Q: What chemical problem does this site pose for a binder?

A: The target, a DUF3768 domain-containing protein from Rhodobacterales, presents a strand with backbone groups open to hydrogen bonding, beside largely nonpolar helices and a glycine-containing loop. A binder has to suit both kinds of surface, along with some charged side chains. All structures and outcomes here are computed, not measured, so real binding may differ.

Q: The target sequence is: MALFQCNTCGASKEVETGIVEVCANCGSAKVVNLTVQAEQIAKANDAFRAAIICGGHPTYKGRVVCSQGVAAEGPEFMTMAQLQVAGFADFNKDNDPHGDHSMASVQVCGKTVWWKFDLYDESYEFGADDPLDDDSTRRVLTLLFPNEY

The starting minibinder, our first reference, is: MKYFYKFKVVKLGGGLIELRVRIRETEDYTVVEIELRNPDHDNDLRVQFLVPPDVSDEEIKKYVDYDIDLLEKLQ

Here is the predicted structure of the unmutated complex.
């Protein structure tokens, strides 16, 4: 199953097989396979997270932000949270319904820490125009407690 | 006010990483930013966290040093 969406009119269509090249609603050729896009975003998100303990990824650019609450637990906790997030791989339909690996939770010293991605443009001022364009996309990976969301 | 380590070369992930720390104080919080730079590519990783404005520079240094020291030991 793959979900296609028209970038011109917003109409979407899910298909079992094949490719939607032209929107049936408006005739536009600006149709995106959202299922493939989510899969490609997920791969980049995973690679970015894994690289945070190695000084960053050569291709996927961005920052890690620890909330005031996570930092307040102390230096050991903050570092262990980063390690748990870097190694997280337990995605399923319940915690990752869109398939883009954009957020989940980890356990750190008996506490639940959420992590999430927000994708921005190069200036970190606006959302990314094309999340698959690595040169123009910047990732912010935020570690926070549920009550800070 | 800006406070940083200008150069600290650390071994992280099997490579040598340049480290720079910046501190920006506001009325409500202090922003600490650890910049990790691999000289072999153009991307930096920045790790940013907030602490209360009354947290001492010595306490902030513990966050920075602990994070780097632990990651170095895990290599």
């Amino acid at each position: 199953m793959a979900l296609f969406q028209c970038n011109t009119c917003g109409a979407s269509k899910e298909v079992e097989t094949g490719i939607v090249e032209v929107c049936a609603n408006c005739g536009s050729a600006k149709v995106v396979n959202l299922t493939v896009q989510a899969e490609q975003i997920a791969k980049a998100n995973d690679a970015f997270r894994a690289a945070i303990i190695c000084g960053g990824h050569p291709t996927y650019k961005g920052r890690v932000v620890c909330s005031q609450g996570v930092a307040a637990e102390g230096p050991e906790f903050m570092t262990m949270a980063q390690l748990q997030v870097a190694g997280f791989a337990d995605f399923n339909k319940d915690n990752d319904p869109h398939g883009d690996h954009s957020m989940a939770s980890v356990q750190v010293c008996g506490k639940t820490v959420w992590w999430k991605f927000d994708l921005y443009d190069e200036s970190y001022e606006f959302g990314a125009d094309d999340p698959l364009d690595d040169d123009s996309t910047r990732r912010v990976l935020t570690l926070l407690f549920p009550n800070e969301y | 006010m800006k406070y940083f380590y200008k150069f600290k070369v650390v071994k992280l992930g099997g490579g040598l990483i340049e480290l720079r720390v910046r501190i920006r104080e506001t009325e409500d919080y202090t922003v600490v930013e650890i910049e990790l730079r691999n000289p072999d590519h153009d991307n930096d990783l920045r790790v940013q966290f907030l602490v209360p404005p009354d947290v001492s520079d010595e306490e902030i240094k513990k966050y920075v040093d602990y994070d780097i020291d632990l990651l170095e030991k895990l290599q």

How does the binder fare with alanine in place of Leu12, proline in place of Leu45, valine in place of Leu50 and glutamine in place of Leu70?

A: The predicted effect is strongly negative, and the mutant has no reliable placement. In the reference, Leu45 sits on the binder's pairing strand, against the target's Phe48, Ile52, Gly55 and Gly56. Proline could disturb both strand and packing, though the other mutations may contribute.

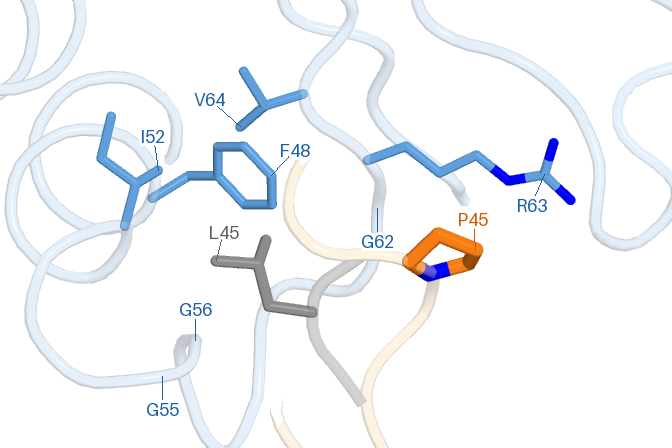
Proline in place of Leu45, overlaid on the reference pose near the target's Phe48, Ile52 and Val64, with the old side chain gray, the new orange and target residues blue. The close-ups each come from a single predicted structure, whose polar contacts are dashed; some don't hold up in repeat predictions, and the text doesn't count them.

Q: What about alanine in place of Leu36, glutamate in place of Lys62, arginine in place of Tyr63 and tryptophan in place of Tyr66?

A: Predicted affinity falls sharply, leaving the binding geometry uncertain. The binder's helical Tyr63 normally hydrogen-bonds to the backbone of the target's Ala71 and lies against its Gly74, Pro75 and Met78. Flexible, charged arginine probably suits that patch poorly, but is not tested alone.

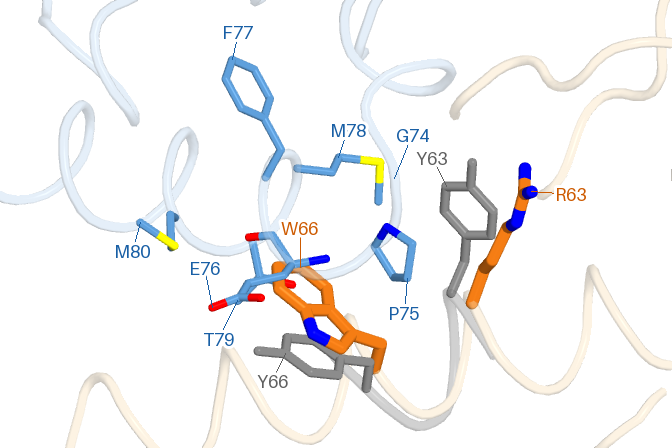
Arginine in place of Tyr63 and tryptophan in place of Tyr66, overlaid on the reference pose by the target's Pro75 and Met78.

Q: And isoleucine in place of Leu45, with leucine in place of Asp67?

A: The pair is predicted to destabilize the complex severely, with no dependable arrangement. Isoleucine branches closer to the backbone and may fit Leu45's pocket badly, while leucine cannot make Asp67's hydrogen bond to the target's Thr79. Either could matter.

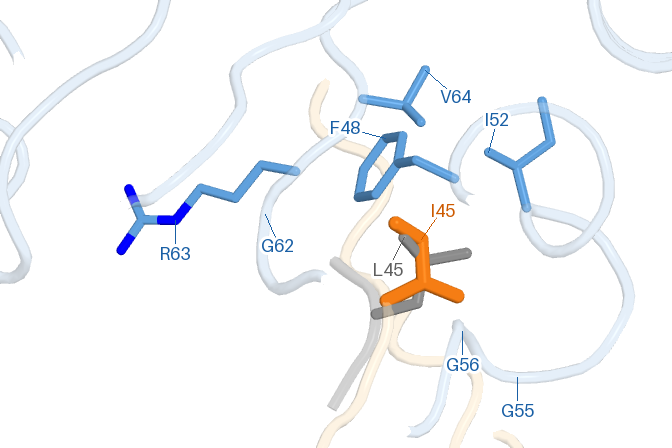
Isoleucine in place of Leu45, with the target's Phe48, Ile52 and Val64.

Q: What follows from phenylalanine in place of Leu12, Leu45 and Val47, plus asparagine in place of Gln48?

A: This is computed to be highly unfavorable, and its position is unresolved. The binder's Leu12 touches the target's Cys54, while Val47 and Gln48 meet the target's strand at Val64. Several new rings together may crowd the interface.

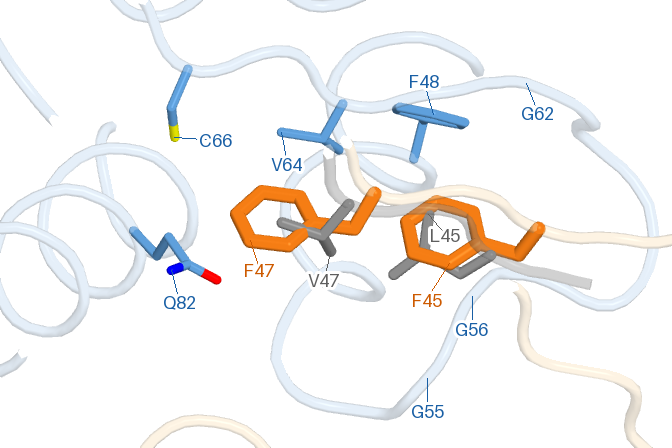
Phenylalanine in place of Leu45 and Val47, near the target's Phe48, Val64 and Cys66.

Q: Consider glutamate in place of Leu45 and Gln75, leucine in place of Tyr66 and proline in place of Asp67.

A: Predicted affinity decreases greatly, and no trustworthy complex emerges. Glutamate at 45 would bring charge into a nonpolar pocket, and proline at 67 could break the binder's helix. Both are plausible causes.

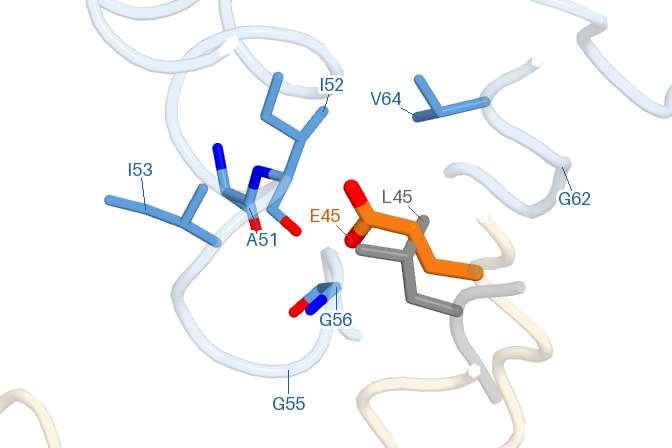
Glutamate in place of Leu45, near the target's Ile52, Gly55 and Val64.

Q: How about alanine in place of Leu45 and methionine in place of Arg46?

A: The predicted effect is very negative, without a clear docking position. Methionine removes the positive charge that Arg46 holds near the target's Arg63, which should help, so the likelier cost is alanine leaving Leu45's pocket underfilled.

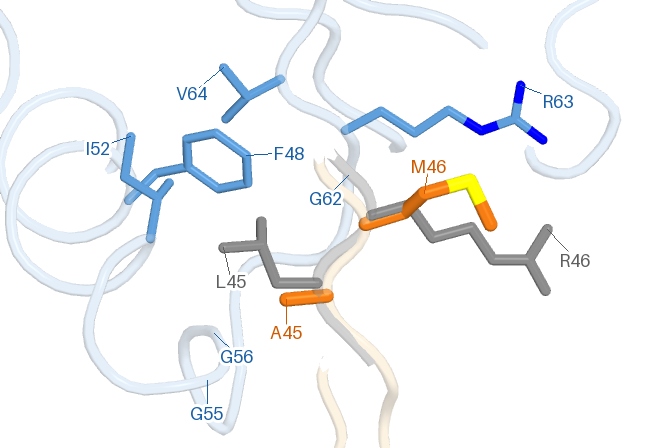
Alanine in place of Leu45 and methionine in place of Arg46, with the target's Phe48, Ile52 and Arg63.

Q: Take lysine in place of Leu12, tyrosine in place of Arg46, alanine in place of Leu50 and aspartate in place of Tyr66.

A: Predicted affinity falls steeply, and the mutant cannot be placed with confidence. The binder's Tyr66 hydrogen-bonds to the target's Glu76, which aspartate might repel, and alanine could lose Leu50's contact with the target's Gln68. The cause remains open.

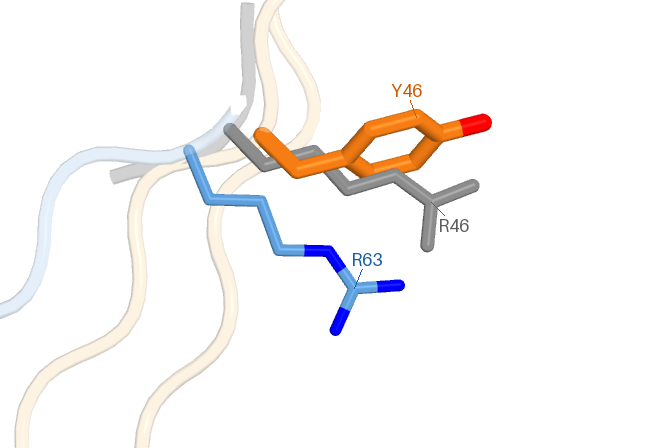
Tyrosine in place of Arg46, beside the target's Arg63.

Q: What happens with threonine in place of Leu50 and glutamine in place of Asp67?

A: Predicted affinity rises, and this mutant becomes the reference. The binder's Gln67 hydrogen-bonds to the target's Gln82, whereas aspartate bonded to the target's Thr79. Thr50 only grazes the target's Gln68, where leucine rested firmly. Glutamine's longer reach may give the helix a better polar anchor, but the mutations share the credit.

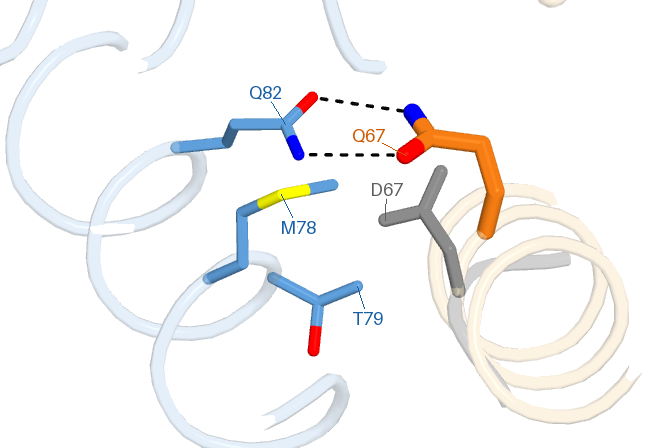
Glutamine in place of Asp67, with the target's Met78, Thr79 and Gln82.

Q: And arginine in place of Lys2, lysine in place of Leu12 and His41, and threonine in place of Arg46?

A: Predicted affinity is about unchanged, so the reference stays. Thr46 keeps the backbone pairing with the target's Val64 and removes a like charge beside its Arg63, which gains a salt bridge to the binder's Glu33. However, Lys41 loses histidine's hydrogen bond to the target's Gly56, so gains and losses may cancel. Lys12 still touches the target's Cys54, and position 2 makes no lasting contact.

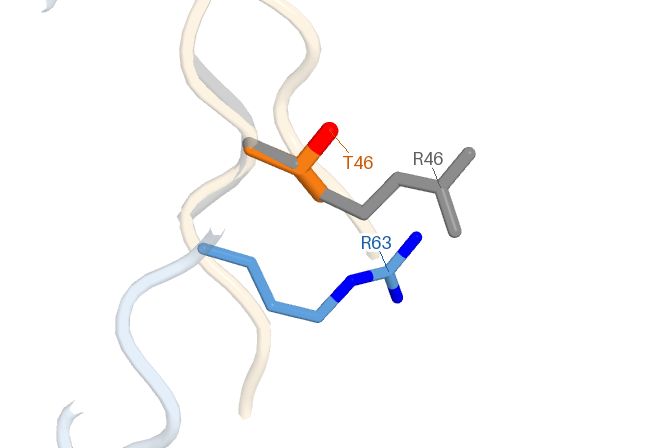
Threonine in place of Arg46, beside the target's Arg63.

Q: Suppose lysine in place of His41 and threonine in place of Arg46 come with isoleucine in place of Leu36 and asparagine in place of Leu74.

A: This set is predicted to stabilize the complex, and all four mutations enter the reference. The Glu33 salt bridge reappears, and the binder's Asn43 shifts its hydrogen bonding to the target's Gly56 backbone. Ile36 only brushes the target's Gly55, while Asn74 keeps the target's Ile53 but loses its Leu83. These reduced contacts do not explain why this mutant outdoes the previous one.

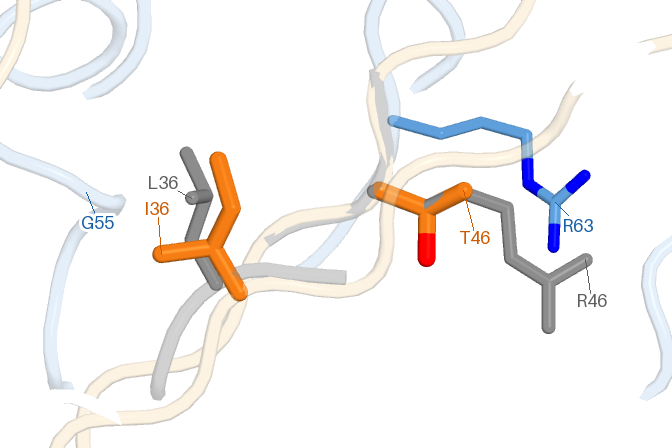
Threonine in place of Arg46 and isoleucine in place of Leu36, with the target's Arg63 and Gly55.

Q: What of proline in place of Glu33, leucine in place of Asp42, glutamate in place of Leu70 and aspartate in place of Leu71?

A: The combination is computed to be very unfavorable, with no credible bound geometry. Proline removes the salt bridge to the target's Arg63 and may distort a binder strand. The acids replace helical leucines resting on the target's Ile53 and Cys54, where burying charge is probably costly.

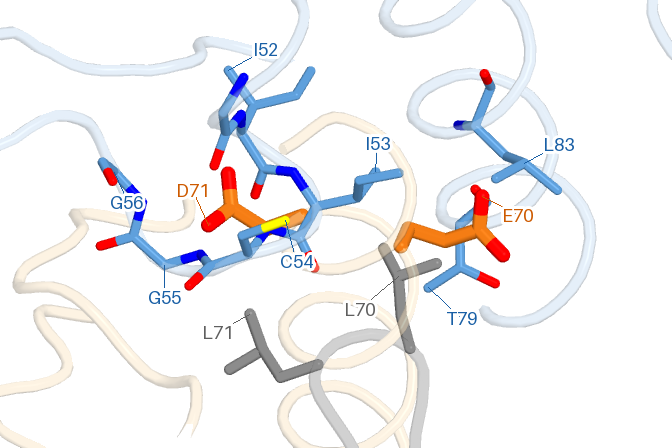
Glutamate in place of Leu70 and aspartate in place of Leu71, overlaid on the reference pose by the target's Ile53 and Cys54.

Q: How does isoleucine in place of Val31 do, with glutamate in place of Gln48?

A: The predicted effect is neutral, and neither is kept. Glu48 turns a hydrogen bond with the target's Arg63 into a salt bridge and preserves the strand pairing. The cost of stripping water from the charge may offset that attraction. Position 31 stays clear of the target.

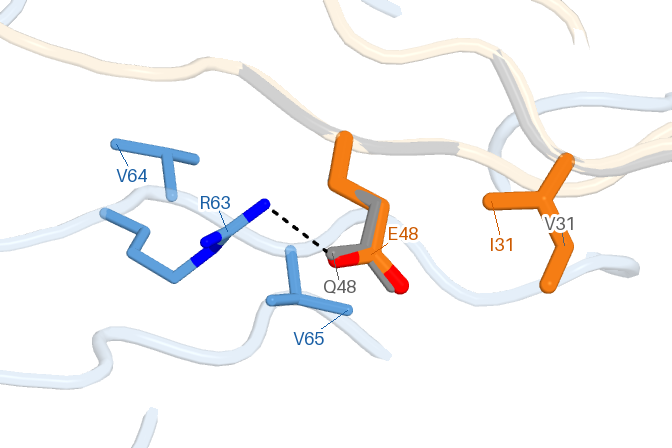
Glutamate in place of Gln48 and isoleucine in place of Val31, with the target's Arg63, Val64 and Val65.

Q: And glutamate in place of Gln48 with aspartate in place of Glu35?

A: Predicted affinity holds level, as does the reference. The same salt bridge forms, but the binder's Arg22 now lies near the target's Arg63, a like charge. Position 35 has no steady partner on the target. An extra salt bridge evidently need not bring a gain.

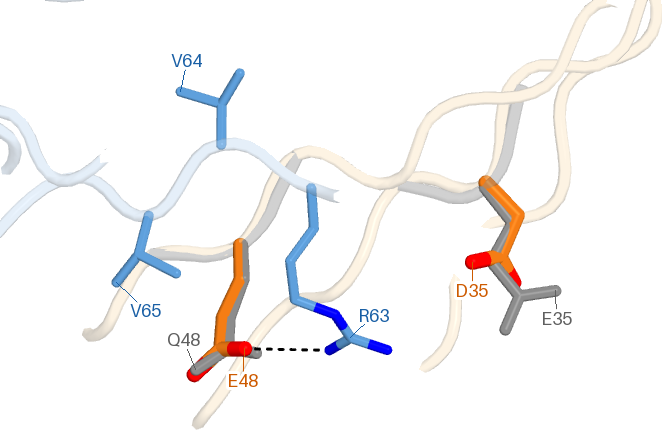
Glutamate in place of Gln48 and aspartate in place of Glu35, with the target's Arg63, Val64 and Val65.

Q: What about serine in place of Ile36, leucine in place of Thr50, isoleucine in place of Tyr63 and valine in place of Leu70?

A: Predicted affinity decreases substantially. Leu50 adds contacts along the target's strand, but Ile63 loses tyrosine's hydrogen bond and most of its packing, and Val70 no longer reaches the target's Gln82. The Glu33 salt bridge also disappears. Weakened helix contacts probably outweigh the strand's gains.

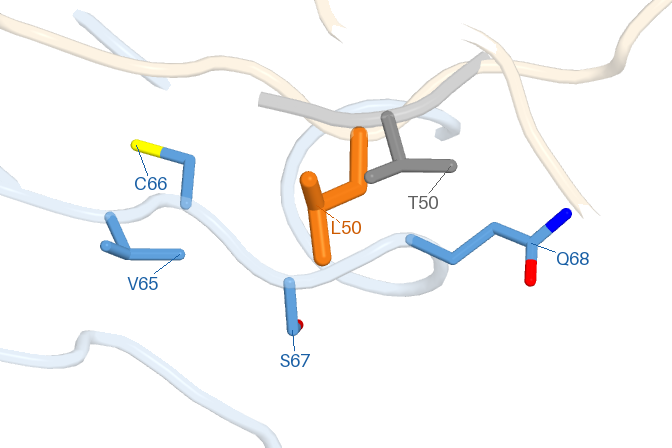
Leucine in place of Thr50, along the target's Val65, Cys66, Ser67 and Gln68.

Q: Consider histidine in place of Asn43, glycine in place of Gln67, arginine in place of Leu70 and glutamate in place of Leu71.

A: They are predicted to destabilize the complex greatly. His43 loses the hydrogen bond to the target's Gly56, and Gly67 the one to its Gln82. Arg70 leaves the target's Ile53, and Glu71 only skims that region. Lost anchors and charges on a nonpolar face may all contribute.

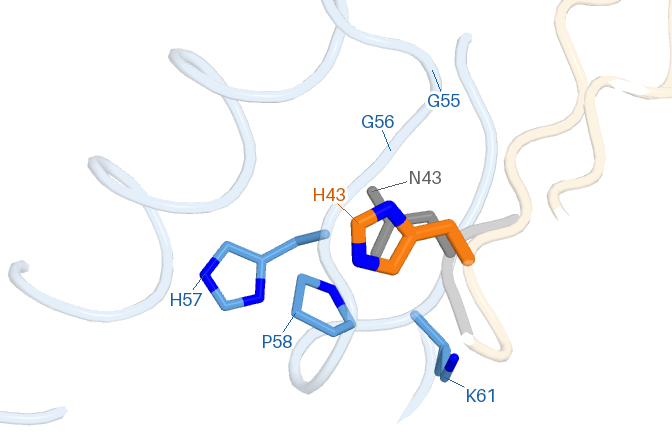
Histidine in place of Asn43, near the target's Gly56, His57 and Pro58.

Q: And glutamate in place of Asp44, with alanine in place of Tyr66?

A: Predicted affinity scarcely moves, so the reference stands. Glu44 touches the target's Lys61 without aspartate's salt bridge, and Ala66 keeps the target's Pro75 but loses its Glu76. Neither lost contact seems essential, although new backbone pairing between the binder's Thr46 and the target's Gly62 may compensate.

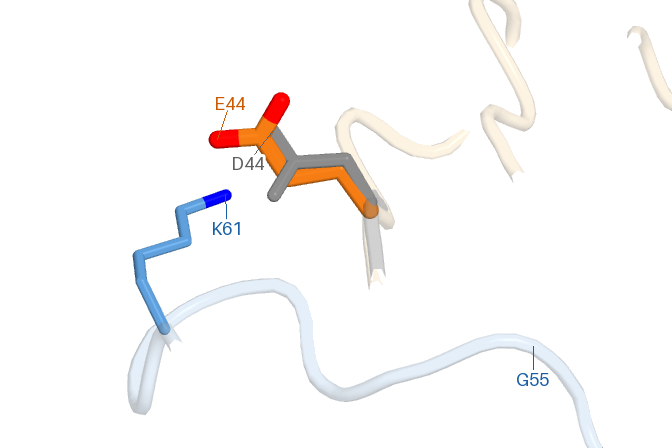
Glutamate in place of Asp44, with the target's Gly55 and Lys61.

Q: What comes of tyrosine in place of Leu45 and Leu70, aspartate in place of Thr46 and phenylalanine in place of Gln48?

A: The predicted effect is negative. Tyr45 retains most of leucine's contacts, so a ring can fit here, and Tyr70 trades the target's Gln82 for its Leu83. Asp46 gains a salt bridge to the target's Arg63, but Glu33's bridge and Gln48's hydrogen bond to it vanish. No single cause stands out.

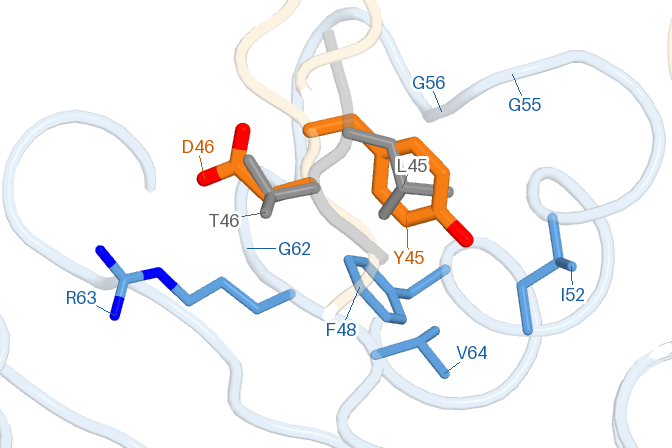
Tyrosine in place of Leu45 and aspartate in place of Thr46, with the target's Phe48, Ile52 and Arg63.

Q: And asparagine in place of Pro52, with phenylalanine in place of Leu71?

A: This is computed to be neutral and is not adopted. Asn52 adds a hydrogen bond to the target's Gln68, and Phe71 spreads from the target's Cys54 onto its Ile53 and Gly55. A larger nonpolar group seems tolerated, without a predicted reward.

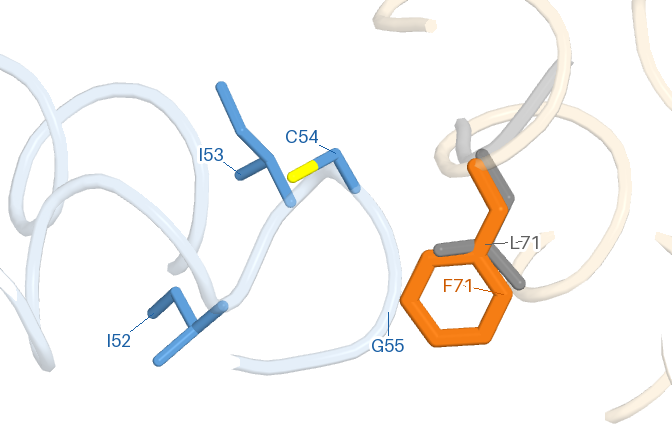
Phenylalanine in place of Leu71, with the target's Ile53, Cys54 and Gly55.

Q: Which design is best overall?

A: The reference carrying Ile36, Lys41, Thr46, Thr50, Gln67 and Asn74, with a confidently modelled interface and predicted affinity far above the start: MKYFYKFKVVKLGGGLIELRVRIRETEDYTVVEIEIRNPDKDNDLTVQFTVPPDVSDEEIKKYVDYQIDLLEKNQ

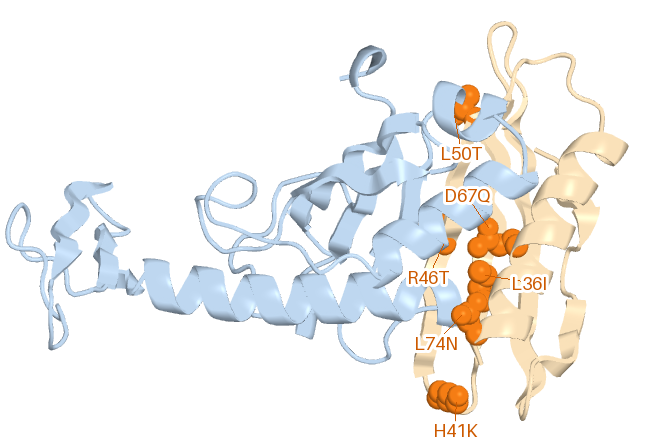
The final complex, with the target pale blue, the binder pale orange and side chains that differ from the start as orange spheres.

Q: What does this target want from a binder?

A: The predictions favor a strand pairing through binder positions 46 and 48 with the target's Val64 and Cys66, and leucine at 45 filling the neighboring nonpolar pocket. Near the target's Arg63, they favor neutral threonine at 46, with Glu33 and Gln48 as partners; further acids bring no gain. Asn43 supplies a hydrogen bond to the target's loop.

On the binder's helix, they favor tyrosine at 63, glutamine at 67 and nonpolar side chains at 70 and 71, while 66 can be small. They disfavor replacing Leu45 or Tyr63, putting charge at 45, 70 or 71, and placing proline within strands or the helix. Since these mutations come in groups, each individual preference remains an inference.